# Reading mutations at a nanobody interface with YoeB

A tyrosine ends the chain of the bacterial endoribonuclease YoeB, placing an aromatic ring at the very tip of the site studied here. The binder is a nanobody.

Target sequence: MRLVFEDQGWEDYTSWLKNDRKMLARINRLIEDVKRDPFTGIGKPEPLKYHLPGVWSRRIDDEHRLVYLVTDKEVVILAARYHY

Starting nanobody: EVQLVESGGGVVQPGGSLRLSCAASGFIFERSAMYWYRQAAGIERELIASINSGGGTSYVKSVKGRFTISRDNSENTMYLQMNSLRAEDTGLYYCAKLGRKKGPGGGPDPMFEFYWGQGTLVTVSS

Nothing here is measured: every structure and outcome is a computed prediction. Residues are numbered sequentially along each chain, without an antibody scheme. Each design makes one mutation in the incumbent, the best nanobody so far, and is carried forward only if it improves on it.

## Tyrosine in place of Ser53

Problem: Would one anticipate weaker binding with tyrosine in place of Ser53?

Solution: Yes, weaker binding is predicted. This CDR2 serine hydrogen-bonds to target Glu6, and the mutant has no reliable pose. Tyrosine probably holds its hydroxyl too far out to substitute.

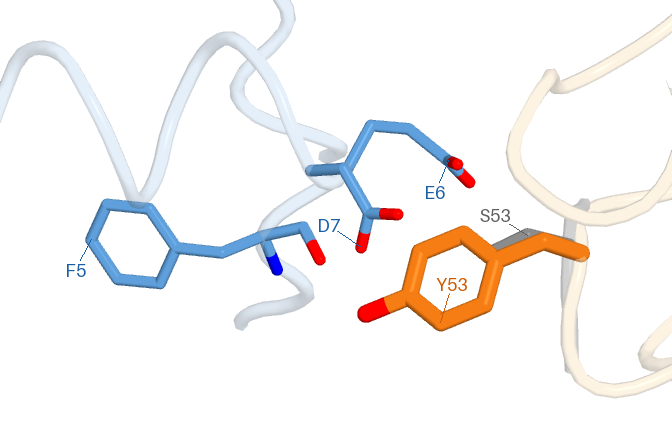
Tyrosine (orange) in place of Ser53 (gray), overlaid on the earlier pose, with target Phe5, Glu6 and Asp7 (blue). These views use one predicted model apiece and draw its polar contacts as dashes; the description keeps to bonds found in a majority of the models.

## Glycine in place of Phe112

Problem: Is glycine in place of Phe112 deleterious to binding?

Solution: Yes, it is predicted to be severely deleterious. The CDR3 ring rests against target Val67, Ala79, His83 and Tyr84. With glycine no convincing complex forms, plausibly because that space is left empty and the loop loosens.

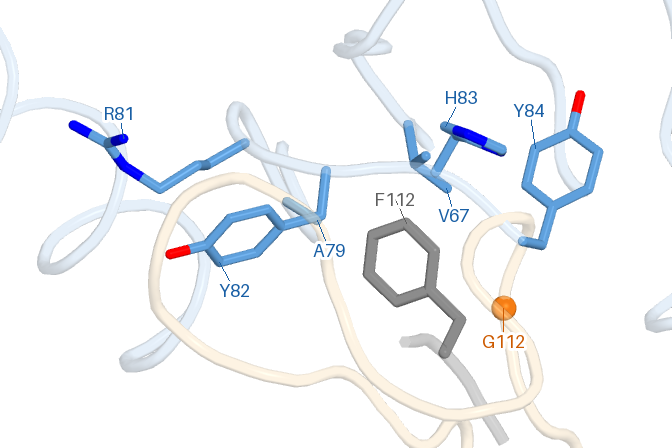
Glycine in place of Phe112, overlaid near target Val67, Ala79, His83 and Tyr84.

## Lysine in place of Arg31

Problem: Comment on whether lysine in place of Arg31 favours or disfavours binding.

Solution: It is predicted to do neither. In CDR1, arginine forms a salt bridge with target Asp7, which lysine only grazes. Binder Lys64 also loses its bridge to target Asp72. New contacts may compensate: binder Leu47 meets target Leu69, while binder Ser53 and the Lys61 backbone hydrogen-bond to target Asp7 and Asp72, respectively. Arginine stays.

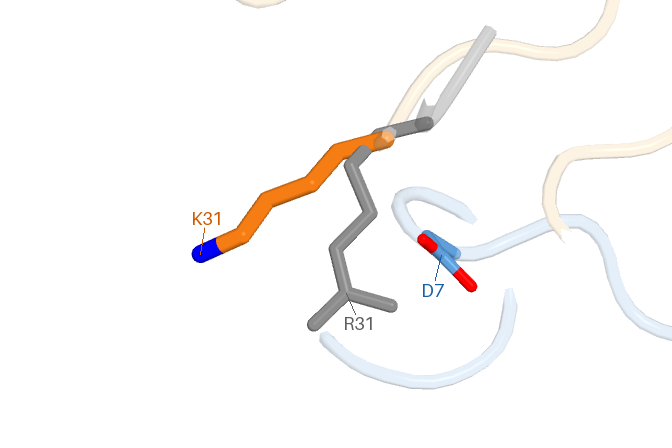
Lysine in place of Arg31, beside target Asp7.

## Methionine in place of Arg100

Problem: How does methionine in place of Arg100 alter recognition of the target?

Solution: Predicted recognition worsens sharply. This CDR3 arginine lies against target Gln8 and Tyr82, forms a salt bridge with Asp12 and hydrogen-bonds to the Arg81 backbone. Methionine offers length without charge or hydrogen-bond donors, which may explain its uncertain pose.

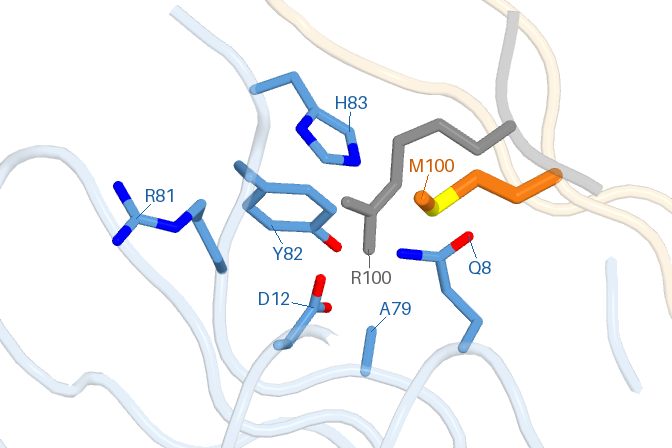
Methionine in place of Arg100, with target Gln8, Asp12, Arg81 and Tyr82.

## Tyrosine in place of Arg100

Problem: Say the binder carries tyrosine in place of Arg100. Gain, loss, or no real change?

Solution: A predicted loss, with no dependable pose. Tyrosine can pack and donate a hydrogen bond, perhaps softening the damage, but cannot recreate the salt bridge to target Asp12.

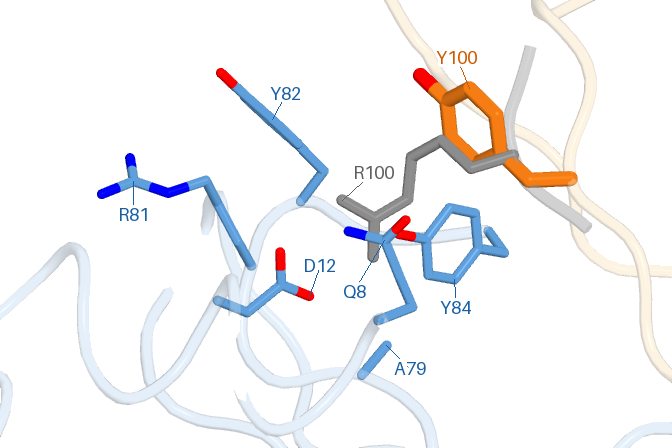
Tyrosine in place of Arg100, with target Gln8, Asp12, Arg81 and Tyr82.

## Isoleucine in place of Phe112

Problem: Compared with the incumbent, does isoleucine in place of Phe112 improve binding?

Solution: No, predicted binding is on a par. Isoleucine keeps contact with target Val67, Ala79 and Tyr84 but gives up His83, while binder Leu47 reaches target Leu69. Hydrophobic bulk apparently matters more here than aromaticity. Phenylalanine stays.

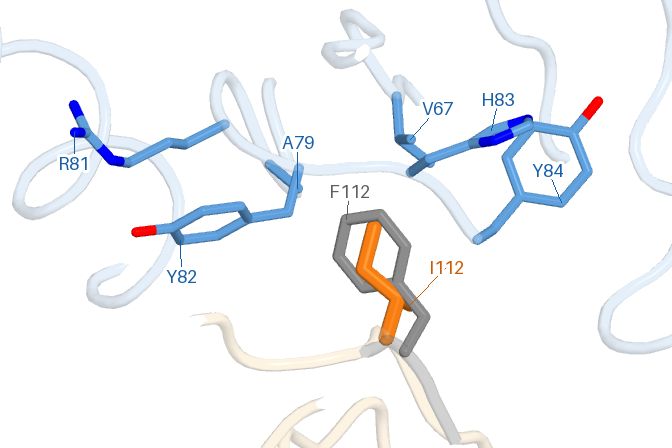
Isoleucine in place of Phe112, among target Val67, Ala79, His83 and Tyr84.

## Glutamate in place of Arg100

Problem: Would one anticipate weaker binding with glutamate in place of Arg100?

Solution: Yes, much weaker binding is expected, and the nanobody cannot be placed reliably. The charge that pairs with target Asp12 is reversed, presumably turning attraction into repulsion.

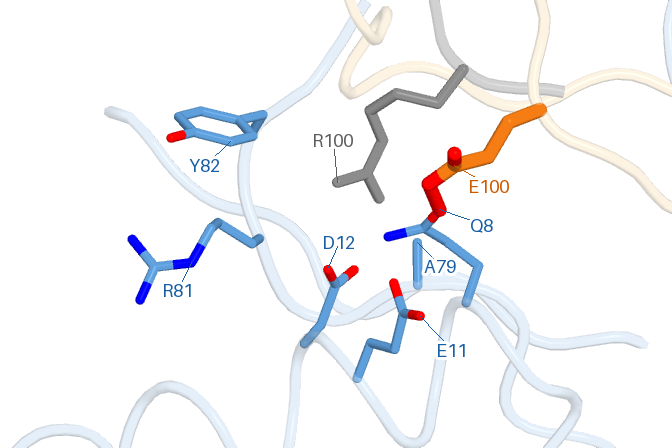
Glutamate in place of Arg100, near target Glu11, Asp12 and Arg81.

## Tyrosine in place of Arg31

Problem: Is tyrosine in place of Arg31 deleterious to binding?

Solution: Yes, it is predicted to be deleterious, and the pose becomes doubtful. Losing the salt bridge to target Asp7 seems an incomplete explanation, since lysine loses it too. The position may prefer a flexible, positive side chain to a rigid ring.

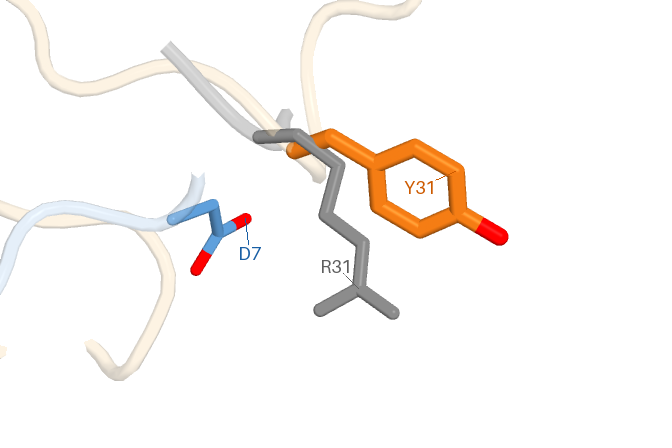
Tyrosine in place of Arg31, beside target Asp7.

## Arginine in place of Ala96

Problem: Comment on whether arginine in place of Ala96 favours or disfavours binding.

Solution: It disfavours modelled binding. At the base of CDR3, alanine just brushes target Leu52. Arginine yields no settled pose, possibly because it crowds a charge against that nonpolar residue.

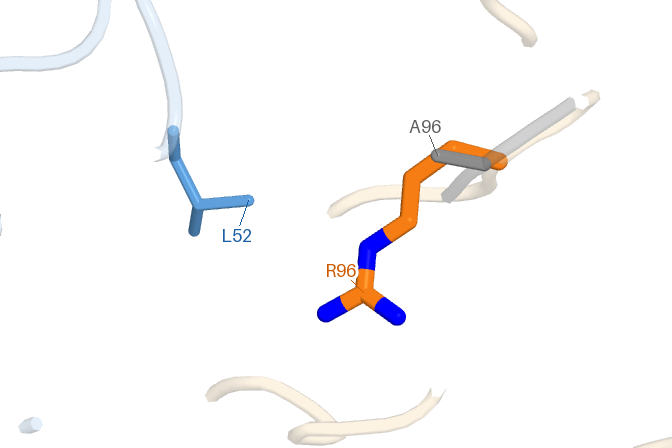
Arginine in place of Ala96, beside target Leu52.

## Tryptophan in place of Asp109

Problem: How does tryptophan in place of Asp109 alter recognition?

Solution: Predicted recognition is essentially unchanged. This CDR3 aspartate has no consistent target partner, and tryptophan only skims target Tyr82. A large ring seems to add little without a surface to cover. Aspartate stays.

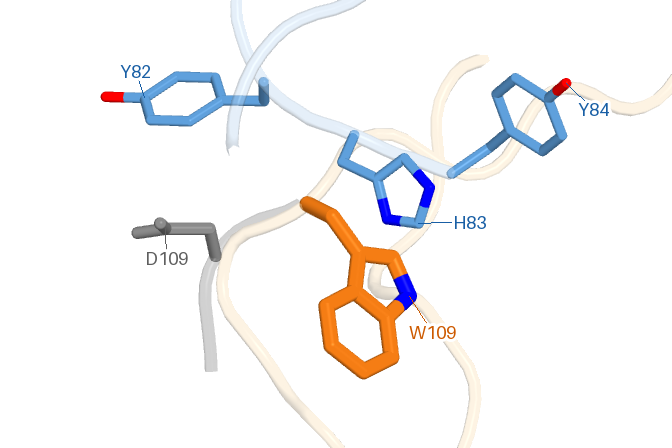
Tryptophan in place of Asp109, overlaid near target Tyr82, His83 and Tyr84.

## Lysine in place of Leu98

Problem: Say the binder carries lysine in place of Leu98. Gain, loss, or no real change?

Solution: A large predicted loss. This CDR3 leucine sits against target Leu78, whereas lysine gives no trustworthy arrangement. Burying a charge in a hydrophobic contact is the likely cost.

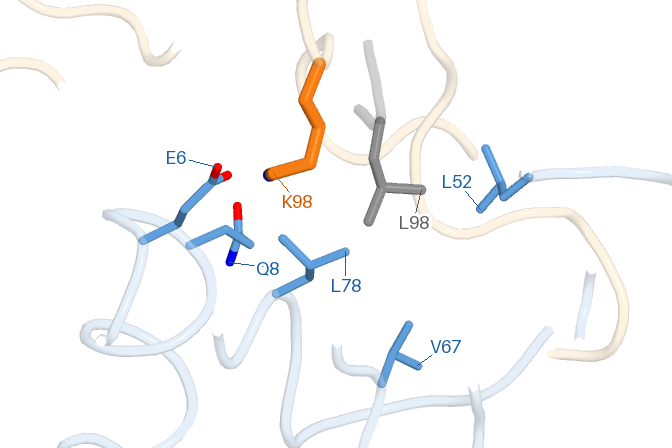
Lysine in place of Leu98, with target Glu6, Leu52, Val67 and Leu78.

## Glutamate in place of Phe112

Problem: Compared with the incumbent, does glutamate in place of Phe112 improve binding?

Solution: No, predicted binding declines steeply, leaving the pose unresolved. The target surface around Val67 and Ala79 accepts phenylalanine or isoleucine, but probably cannot repay a carboxylate for shedding its water.

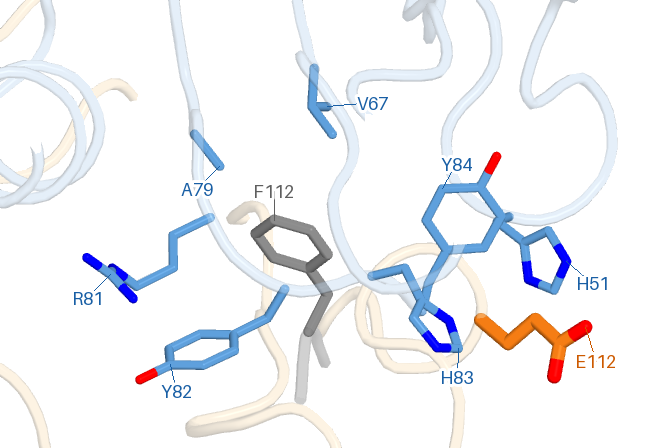
Glutamate in place of Phe112, overlaid near target Val67, Ala79, His83 and Tyr84.

## Leucine in place of Tyr35

Problem: Would one anticipate weaker binding with leucine in place of Tyr35?

Solution: No, better binding is predicted, and this design becomes the incumbent. The CDR1 tyrosine leans on target Leu69, whereas leucine meets Leu52. Binder Phe112 also gains a hydrogen bond between its backbone and that of target His83. The smaller, nonpolar side chain may let the surfaces fit more closely.

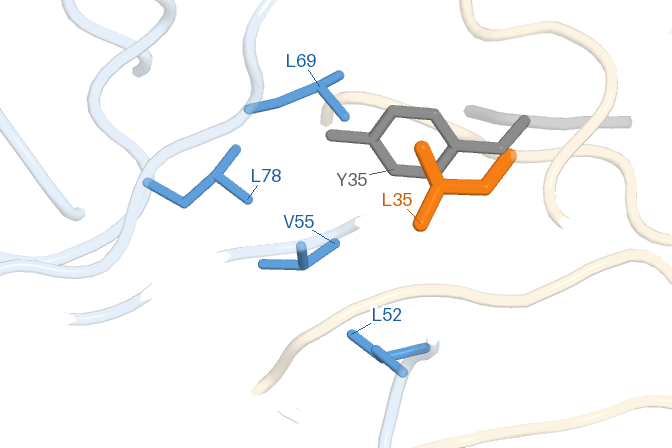
Leucine in place of Tyr35, among target Leu52, Val55, Leu69 and Leu78.

## Leucine in place of Arg100

Problem: Is leucine in place of Arg100 deleterious to binding?

Solution: Yes, severely so in the prediction, and no clear pose emerges. In the incumbent, arginine still engages target Asp12, Tyr82 and the Arg81 backbone. Like every other replacement tried here, leucine lacks the positive charge that Asp12 appears to need.

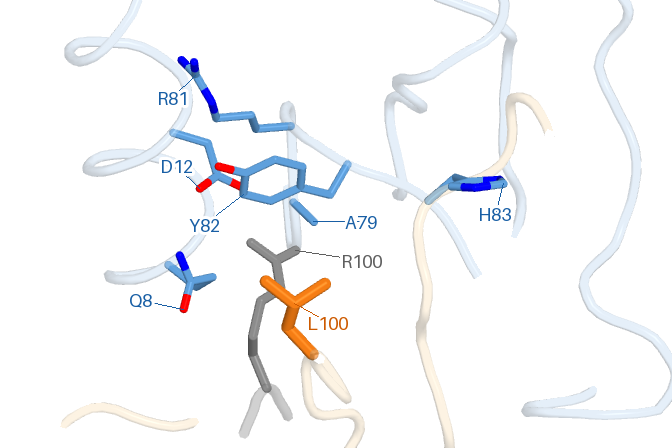
Leucine in place of Arg100, overlaid near target Asp12, Arg81 and Tyr82.

## Glycine in place of Asp109

Problem: Comment on whether glycine in place of Asp109 favours or disfavours binding.

Solution: It strongly disfavours predicted binding. Direct contacts do not explain this: aspartate has no stable partner, and glycine scarcely reaches target Tyr82. Elsewhere, binder Phe112 loses its backbone bond to target His83, and binder Phe114 and Trp116 part from target Tyr84 and Pro53, respectively. Given the earlier tolerance of tryptophan, glycine's flexibility is a likelier cause than the lost charge.

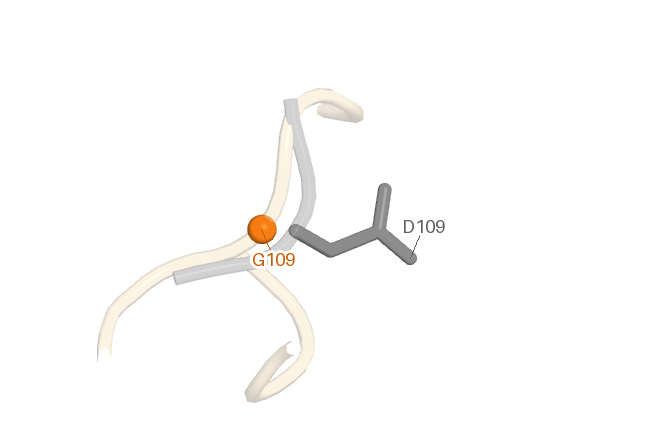
Glycine in place of Asp109, with no target residue close enough to draw.

## Leucine in place of Ala33

Problem: How does leucine in place of Ala33 alter recognition?

Solution: Predicted recognition improves, making this design the incumbent. The CDR1 alanine touches only target Glu6. Leucine keeps that contact, adds a backbone hydrogen bond to Glu6 and reaches target Leu69 and Leu78. These gains seem to outweigh the contact lost between binder Arg100 and target Tyr82.

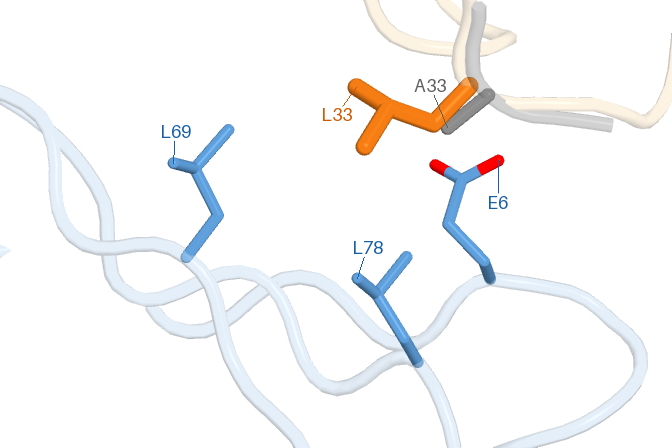
Leucine in place of Ala33, with target Glu6, Leu69 and Leu78.

## Serine in place of Pro108

Problem: Say the binder carries serine in place of Pro108. Gain, loss, or no real change?

Solution: A large predicted loss. The CDR3 proline only grazes target Tyr82, and serine has no regular partner. Although binder Ser58 gains a hydrogen bond to target Thr71, binder Arg31, Leu33 and Leu35 lose their packing against target Asp7, Leu78 and Leu52, respectively. Proline may hold a loop shape that helps seat the whole nanobody.

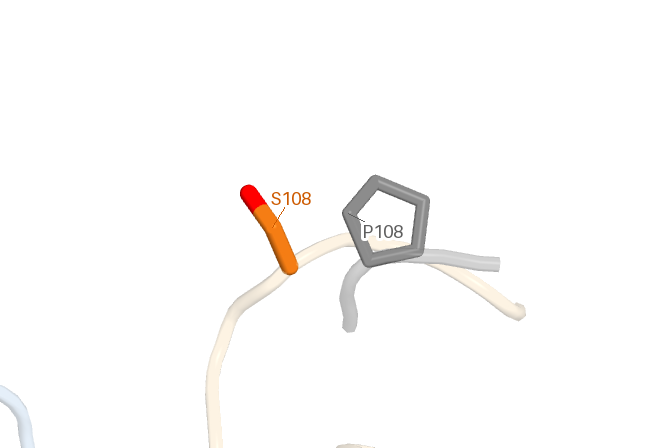
Serine in place of Pro108, overlaid, with no target residue close enough to draw.

## What YoeB wants from a binder

The best design carries leucine in place of both Ala33 and Tyr35. It is predicted to bind far better than the start, with moderate confidence in its interface.

Final nanobody: EVQLVESGGGVVQPGGSLRLSCAASGFIFERSLMLWYRQAAGIERELIASINSGGGTSYVKSVKGRFTISRDNSENTMYLQMNSLRAEDTGLYYCAKLGRKKGPGGGPDPMFEFYWGQGTLVTVSS

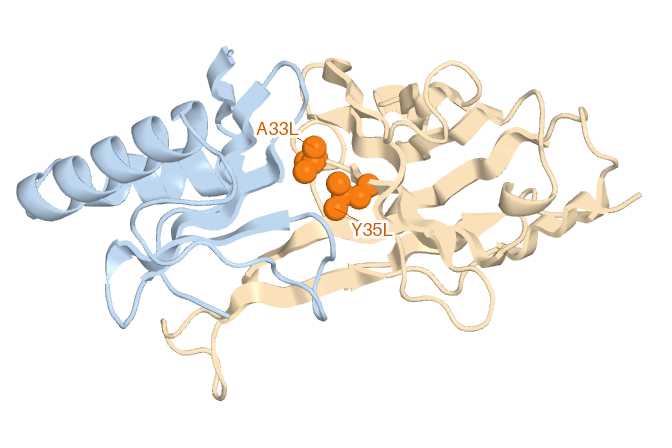
The final complex, with the target pale blue, the binder pale orange and the mutated side chains as orange spheres.

The predictions favour a hydrophobic centre, with binder leucines 33, 35 and 98 covering target Leu52, Leu69 and Leu78. Binder position 112 suits a bulky nonpolar residue, phenylalanine or isoleucine, against target Val67, Ala79 and Tyr84. Binder Tyr37, Phe114 and Trp116 also surround target Leu52, though no mutation tests them.

Among polar positions, the predictions favour arginine at 100 for target Asp12, serine at 53 for target Glu6, and arginine or lysine at 31 near target Asp7. They disfavour charge at binder positions 96, 98 and 112, tyrosine at 31 or 53, and mutations likely to loosen CDR3, namely serine at 108 and glycine at 109 or 112.